The site on this ABM domain-containing protein from Defluviimonas aquaemixtae poses a problem of mixed chemistry. A helix displays leucines and an isoleucine, with arginines at one end and a phenylalanine just beyond the other, so a binder has to cover a greasy surface without stranding the charges beside it. The structures and binding effects described here all come from a prediction model and are plausible estimates, not measurements.

Target sequence: MCSEVDAAGLSLGRNRLCRQRGLLLILTLFPAERTNRAKGPGHRDFSARHGCLIVASMARVTLRGFLIARSLEEADRVSMLLPDHIRLTRAELGCLRFEVLRSHADPCRFAVTEAFRDRAAFDAHRARAAASVWGRTTKGIPRDYEIREEPRDGG

Starting binder, an 87-residue minibinder: MKKGKYSKEEEEELREIIILMLAALDNAYNQGVMSKEEYEKYYKEYMDYYENYEGDENESFDEFIDKLIKKFYKLMAKMLKRKLKNQ

At the outset, the binder's first and third helices lie against target Leu23, Ile26 and Phe30, while its acidic side chains meet target Arg16 and Arg19. Each step mutates the current lead, initially this starting design, and is judged against it.

With Glu13Leu/Phe72Lys, computed binding goes down sharply. Binder Glu13, in the first helix, forms a salt bridge with target Arg19, and binder Phe72, in the third, rests on target Leu23. The variant has no reliable pose, but the chemistry suggests a double mismatch: a hydrocarbon facing a charge, and a charge facing a hydrocarbon.

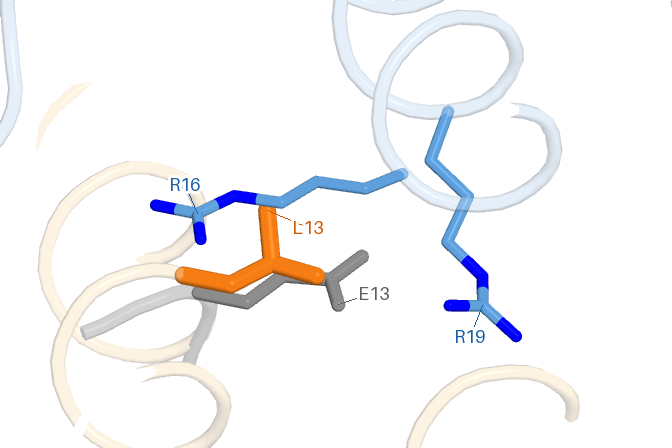
Glu13Leu overlaid on the earlier pose near target Arg16 and Arg19, with the old side chain gray, the new one orange and target residues blue. Dashes in these pictures mark polar contacts in a single prediction; the discussion ignores those that don't recur across predictions.

Asp62Phe/Met79Val gives a poorer predicted binder. In the lead's third helix, Asp62 pairs with target Arg19 and Met79 touches target Phe30. Phenylalanine cannot make that ion pair and valine has less reach, though with no dependable model of the complex, either could be responsible.

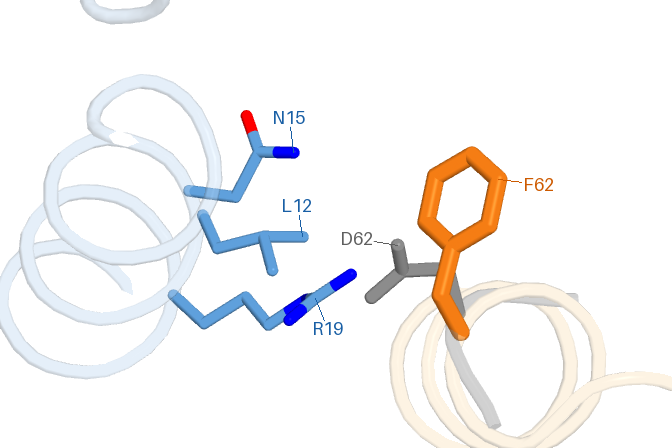
Asp62Phe overlaid on the earlier pose, with target Leu12, Asn15 and Arg19.

Next, Ile17Val/Tyr73Leu/Met79Tyr ranks lower. The original binder residues span the target helix: Ile17 at Arg19 and Leu23, Tyr73 at Gly22 and Ile26, and Met79 at Phe30. Shrinking two and enlarging the third may spoil the fit, but the placement is too uncertain to tell.

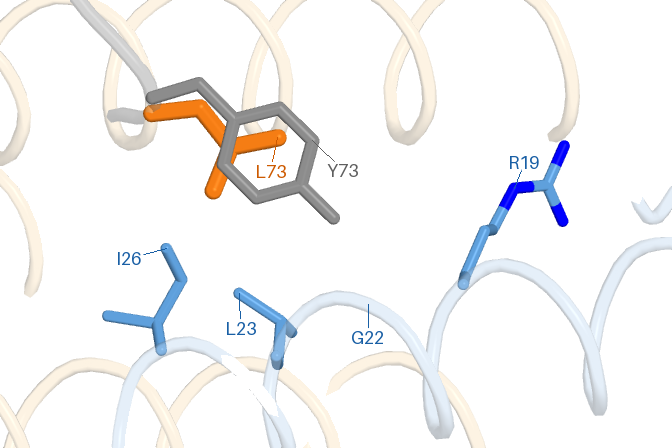
Tyr73Leu overlaid on the earlier pose, with target Arg19, Gly22, Leu23 and Ile26.

Predicted affinity is lower for Ile19Trp/Met76Gly, which finds no convincing pose. Binder Ile19 sits against target Leu53, and binder Met76 lies between target Ile26 and Phe30. Tryptophan may be too bulky, while glycine removes the side chain altogether and tends to destabilize a helix.

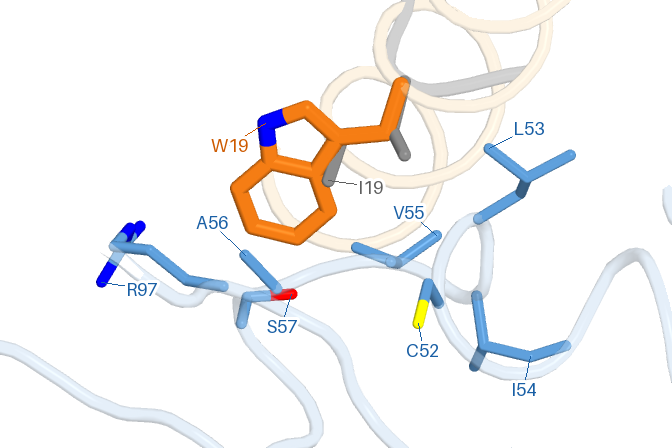
Ile19Trp overlaid on the earlier pose, with target Cys52 through Ser57 and Arg97.

Glu13Ile/Ile17Met also ranks lower. Binder Glu13 again gives up its charge beside target Arg16 and Arg19, and the branched Ile17 over target Leu23 becomes a flexible methionine. New contacts cannot be assigned, although a second setback involving a hydrophobic residue at position 13 hints that the acid is useful.

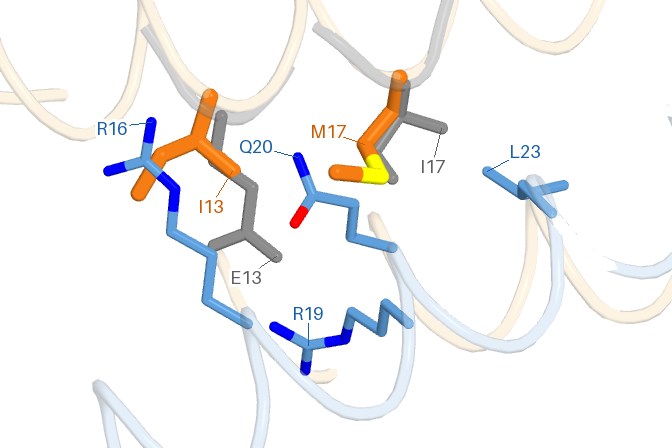
Ile17Met and Glu13Ile overlaid on the earlier pose, with target Arg16, Arg19, Gln20 and Leu23.

Computed binding goes down with Glu16Lys/Ala28Leu, and the pose becomes uncertain. Binder Glu16 forms a salt bridge with target Arg16 and a hydrogen bond with Gln20, so lysine would plausibly turn attraction into repulsion. Leucine may also crowd the spot where binder Ala28 meets target Phe30.

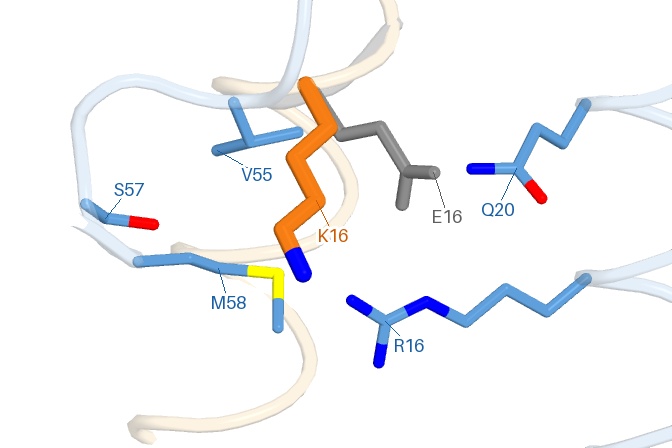
Glu16Lys overlaid on the earlier pose, with target Arg16, Gln20, Val55, Ser57 and Met58.

Ala24Tyr/Asp66Tyr is a much poorer predicted binder. Binder Ala24 fits against target Leu27, where a ring may lack room, and binder Asp66 pairs with target Arg19, whose charge tyrosine cannot balance. Both explanations are inferred from the lead, since the variant cannot be placed reliably.

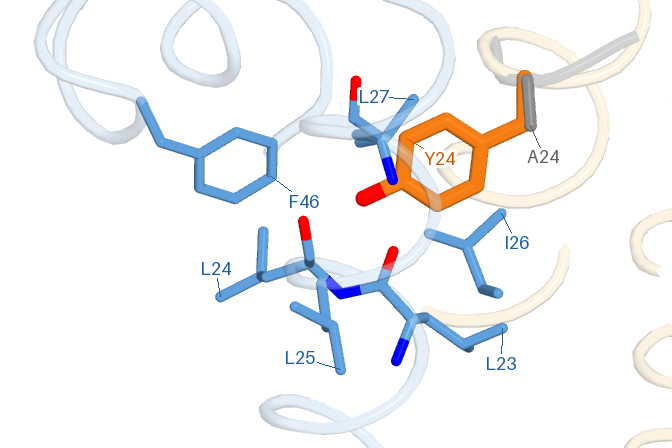
Ala24Tyr overlaid on the earlier pose, with target Leu23 through Leu27 and Phe46.

For Ala28Gly/Asp66Trp, predicted affinity is lower, again without a trustworthy pose. Glycine deletes the binder methyl group touching target Phe30, and another aromatic replaces the acid facing target Arg19. Lost packing, a looser helix and the missing charge are all possible causes.

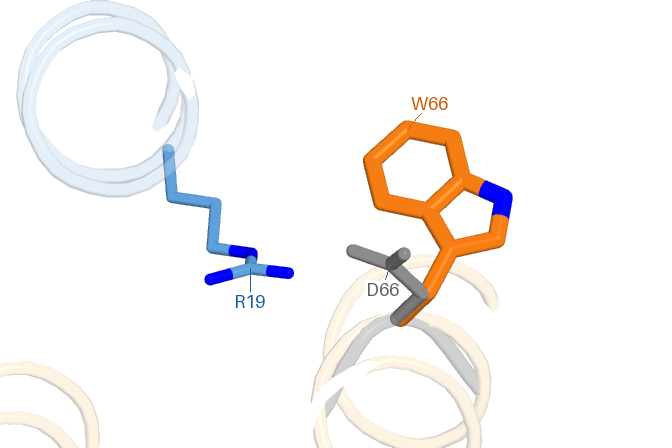
Asp66Trp overlaid on the earlier pose, with target Arg19.

With Ala23Leu/Val33Ala/Phe72Tyr, computed binding goes up sharply. Binder Ala23, in the first helix, only grazes target Leu27, whereas leucine packs against it and reaches Leu101 and Thr113 on the target's strands. Binder Tyr72 keeps the contact with target Leu23 and adds Ile26. Binder position 33, in a loop, merely brushes target Phe30 either way.

The binder also shifts: its Ile19 now lies on target Arg64 and Phe66, its Arg15 reaches target Glu146, and its Met21 leaves target Leu23. A leucine bridging helix and sheet is an attractive explanation, though the mutations are not tested separately. All three are carried forward in what is now the current lead.

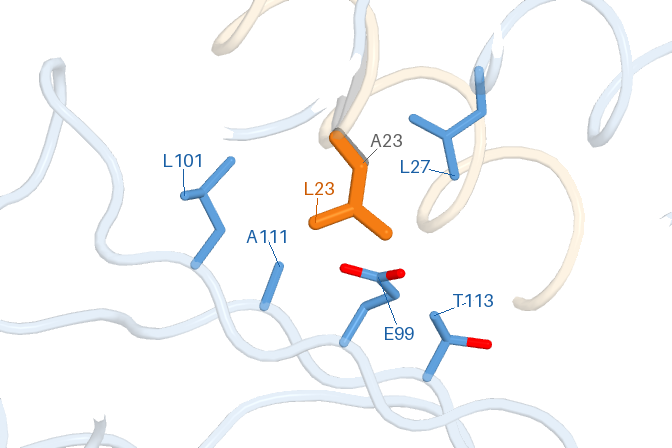
Ala23Leu with the old binder overlaid on the new pose, among target Leu27, Glu99, Leu101, Ala111 and Thr113.

Leu20Lys/Ala24Gln/Tyr39Phe ranks far lower and has no credible pose. Binder Leu20 covers target Leu23 and Leu24, and binder Ala24 lies just off target Ile26, Leu27 and Phe30, so these mutations push polar groups toward a greasy surface. In the binder's second helix, Phe39 lacks the hydroxyl with which tyrosine can bond to the backbone of target His104 and Ala105. Each change could contribute.

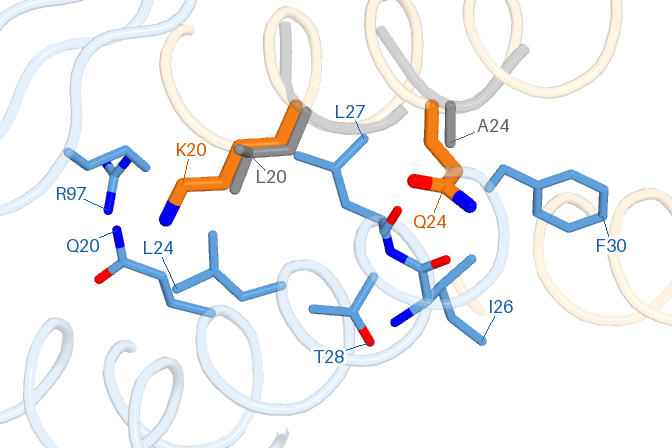
Ala24Gln and Leu20Lys overlaid on the earlier pose, with target Gln20, Leu24, Ile26, Leu27 and Phe30.

Predicted affinity is higher with Glu12Lys/Ile19Val. Binder Glu12 sits close to the like-charged target Glu146. Lysine lies along that glutamate and hydrogen bonds to the backbone of target Ile147, although it also approaches the positive Arg148. Binder Val19 keeps isoleucine's contacts with target Arg64, Gly65 and Phe66.

Nearby, binder Glu16 trades its salt bridges to target Arg16 and Arg64 for one to Arg148, and binder Leu23 gains target Ala111. Relief of repulsion and a closer fit to the sheet may both help. This pair is kept and gives the current lead.

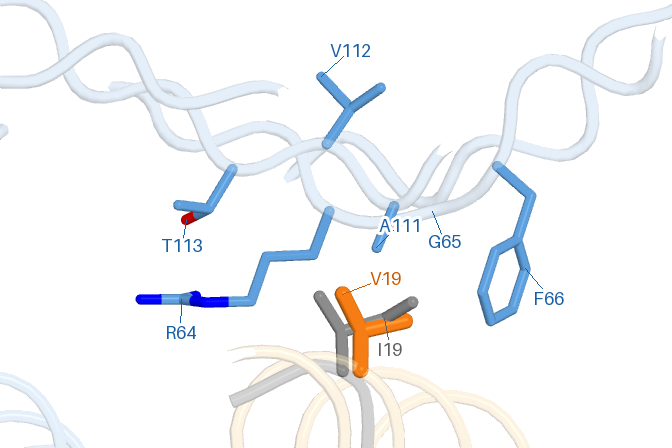
Ile19Val, with target Arg64, Gly65, Phe66, Ala111, Val112 and Thr113.

Tyr29Leu/Asp66Gln/Met79Val leaves computed binding about the same. Binder Leu29 still touches target His104, and Val79 still touches target Phe30. Binder Gln66 loses the salt bridges to target Arg14 and Arg19, and the one from binder Asp62 to Arg19 disappears too. These ion pairs therefore seem dispensable in this pose, unless the other mutations compensate. The lead is unchanged.

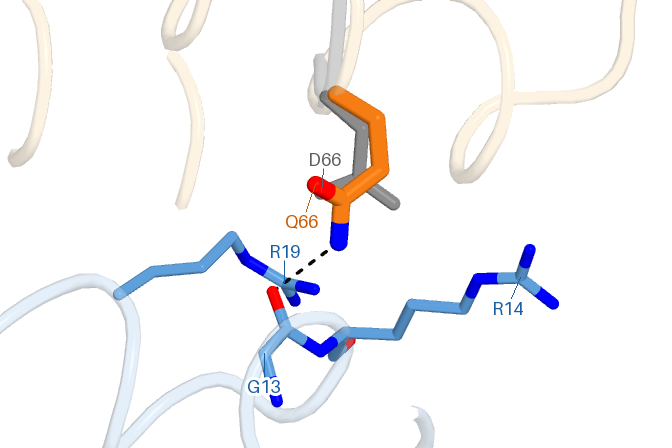
Asp66Gln, with target Gly13, Arg14 and Arg19.

Leu23Ala/Ala33Val/Met47Ser makes a far poorer predicted binder. Binder Ala23 retains target Leu27 but loses Leu101, Ala111 and Thr113, and Val33 has no lasting contact. In the second helix, binder Met47 lies on target Phe66 and Arg109, whereas serine touches Phe46 instead. The pose moves, and binder Lys12 leaves target Glu146 and Ile147. This supports the idea that leucine anchors the binder on the sheet, though losing methionine may matter as well.

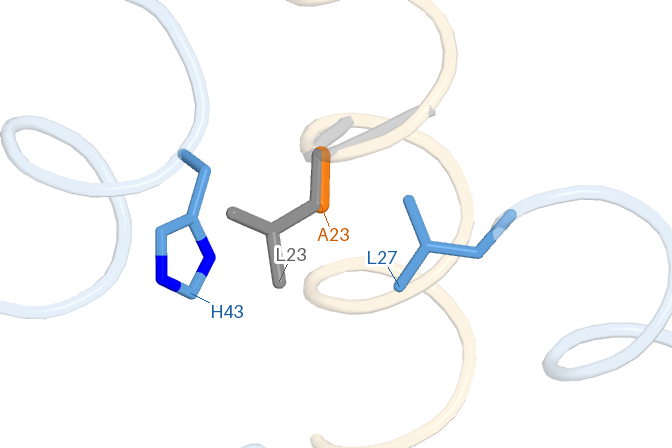
Leu23Ala with the old binder overlaid on the new pose, near target Leu27 and His43.

Computed binding goes down steeply for Ala33Met/Tyr50Leu. Binder Tyr50, in the second helix, packs against target Phe66 and hydrogen bonds to Asp144. Leucine does neither and only skims target Ala105, while Met33 finds no stable partner. Binder Met47 also loses target Phe66, and binder Tyr39 its bond to target Ala105, suggesting that the second helix loosens without Tyr50.

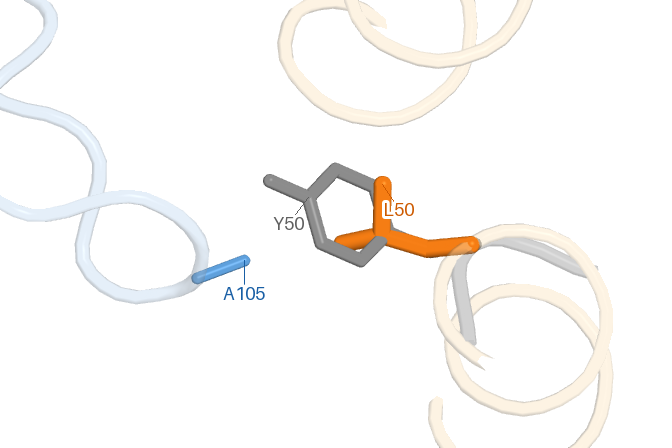
Tyr50Leu with the old binder overlaid on the new pose, near target Ala105.

Arg15Lys/Asn30Lys/Tyr39Phe ranks much lower. In the lead, binder Arg15 forms a salt bridge with target Glu146, Asn30 hydrogen bonds to target His104, and Tyr39 bonds to target Ser103 and the backbone of His104 and Ala105. None of the replacements holds a steady contact, even though Lys15 preserves the charge. Hydrogen-bond geometry probably matters here, but the loss cannot be pinned on one residue.

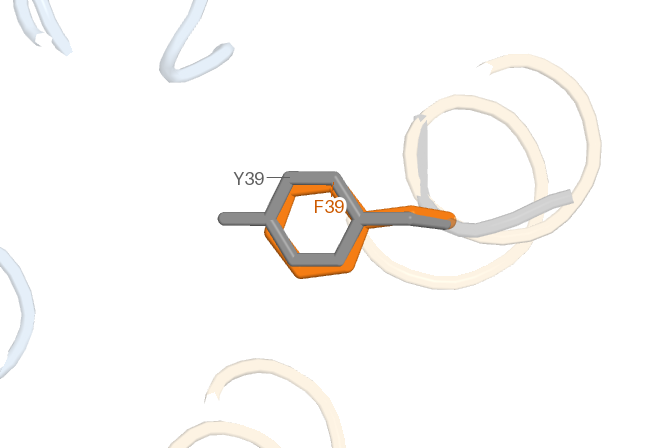
Tyr39Phe with the old binder overlaid on the new pose, with no target residue close enough to draw.

Predicted affinity is essentially unchanged by Gln31Leu/Tyr73Thr. Binder Leu31 stays on target Phe30 but gives up glutamine's hydrogen bond to the backbone of Pro31. Binder Thr73 keeps target Ile26 and loses Gly22. Added packing, of binder Ile17 on target Arg19 and binder Leu20 on target Thr113, may offset these losses. Neither mutation is adopted.

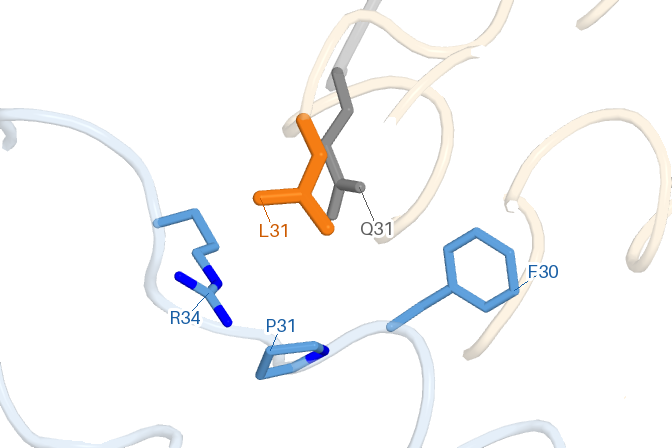
Gln31Leu, with target Phe30, Pro31 and Arg34.

Glu16Ile/Leu20Asp/Asn27Tyr is a poorer predicted binder, despite some appealing new contacts. Binder Tyr27 loses asparagine's bond to the backbone of target Phe30 but reaches Ala32 and Leu101 and hydrogen bonds to Glu99. Binder Asp20 gains a salt bridge with target Arg64 while abandoning Leu23 and Leu24, and binder Ile16 cannot pair with target Arg148. Uncovering the target's leucines and losing that ion pair plausibly outweigh the gains.

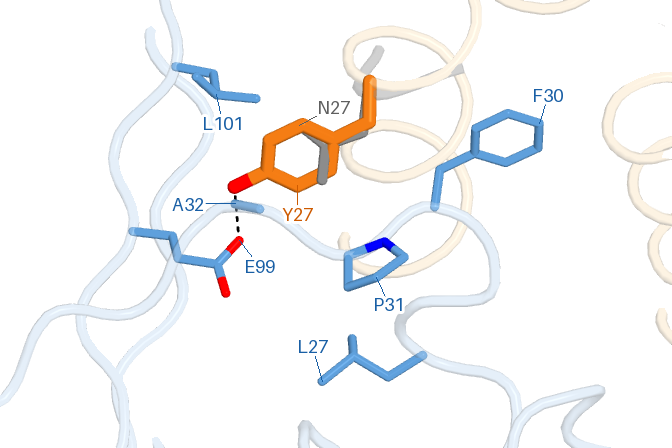
Asn27Tyr, with target Leu27, Phe30, Pro31, Ala32, Glu99 and Leu101.

With Ile17Arg/Asp62Phe, predicted affinity is far lower. Binder Arg17 still touches target Leu23, but brings a positive charge to a hydrophobic patch near target Arg19. Binder Phe62 loses the salt bridge to that arginine and finds no replacement. The pose shifts, separating binder Glu13 from target Arg16 and Arg19, and binder Arg15 from target Glu146. Since the Asp62 salt bridge vanished earlier at no evident cost, the added charge or the phenylalanine itself is the likelier problem.

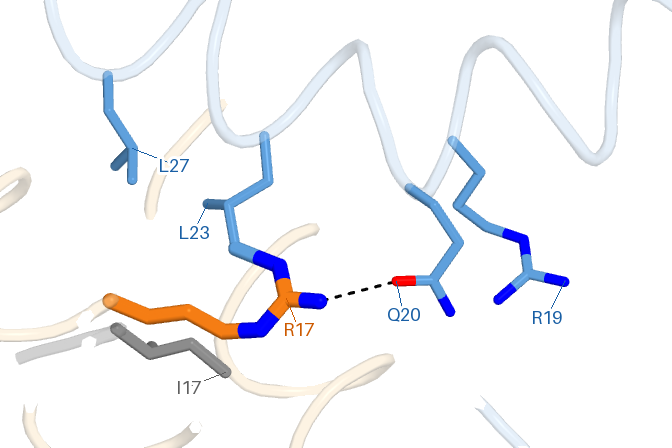
Ile17Arg, with target Arg19, Gln20, Leu23 and Leu27.

The best design overall is the starting binder with Glu12Lys/Ile19Val/Ala23Leu/Val33Ala/Phe72Tyr. It is a far better predicted binder than the start, and its interface is modelled with confidence.

Final sequence: MKKGKYSKEEEKELREIIVLMLLALDNAYNQGAMSKEEYEKYYKEYMDYYENYEGDENESFDEFIDKLIKKYYKLMAKMLKRKLKNQ

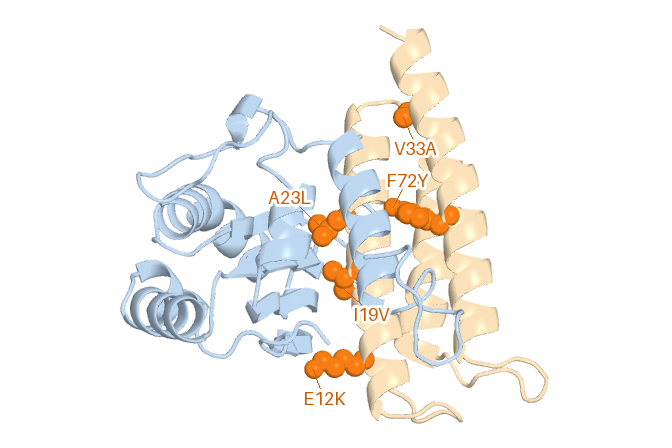
The whole final complex, with the target pale blue, the binder pale orange and side chains that differ from the start as orange spheres.

The predictions favor a binder that covers the target's helix and adjoining sheet together, though every preference here comes from mutations made in combination. At the center, they favor leucine at binder position 23 against target Leu27, Leu101, Ala111 and Thr113, and a compact valine at 19 over target Arg64 to Phe66. Nonpolar side chains at binder 17, 20 and 76, with tyrosine at 72, cover the target's greasy helix, and alanine suits 24 and 28. On the second helix, Tyr39 bonds to the target's Ser103 to Ala105 loop, while Met47 and Tyr50 cover target Phe66, the tyrosine also bonding to Asp144.

At the rim, the favored pattern is binder Lys12 and Arg15 near target Glu146, Glu13 and Glu16 facing target Arg19 and Arg148, and Asn30 at target His104. Binder positions 29, 31, 66, 73 and 79 appear to allow some variation. The predictions argue against charges at binder 17, 20 or 72, aromatics in place of Asp62 or Asp66, stripping the hydroxyls from the second helix's contact tyrosines, and shortening the side chains at 23 and 47 that reach the sheet.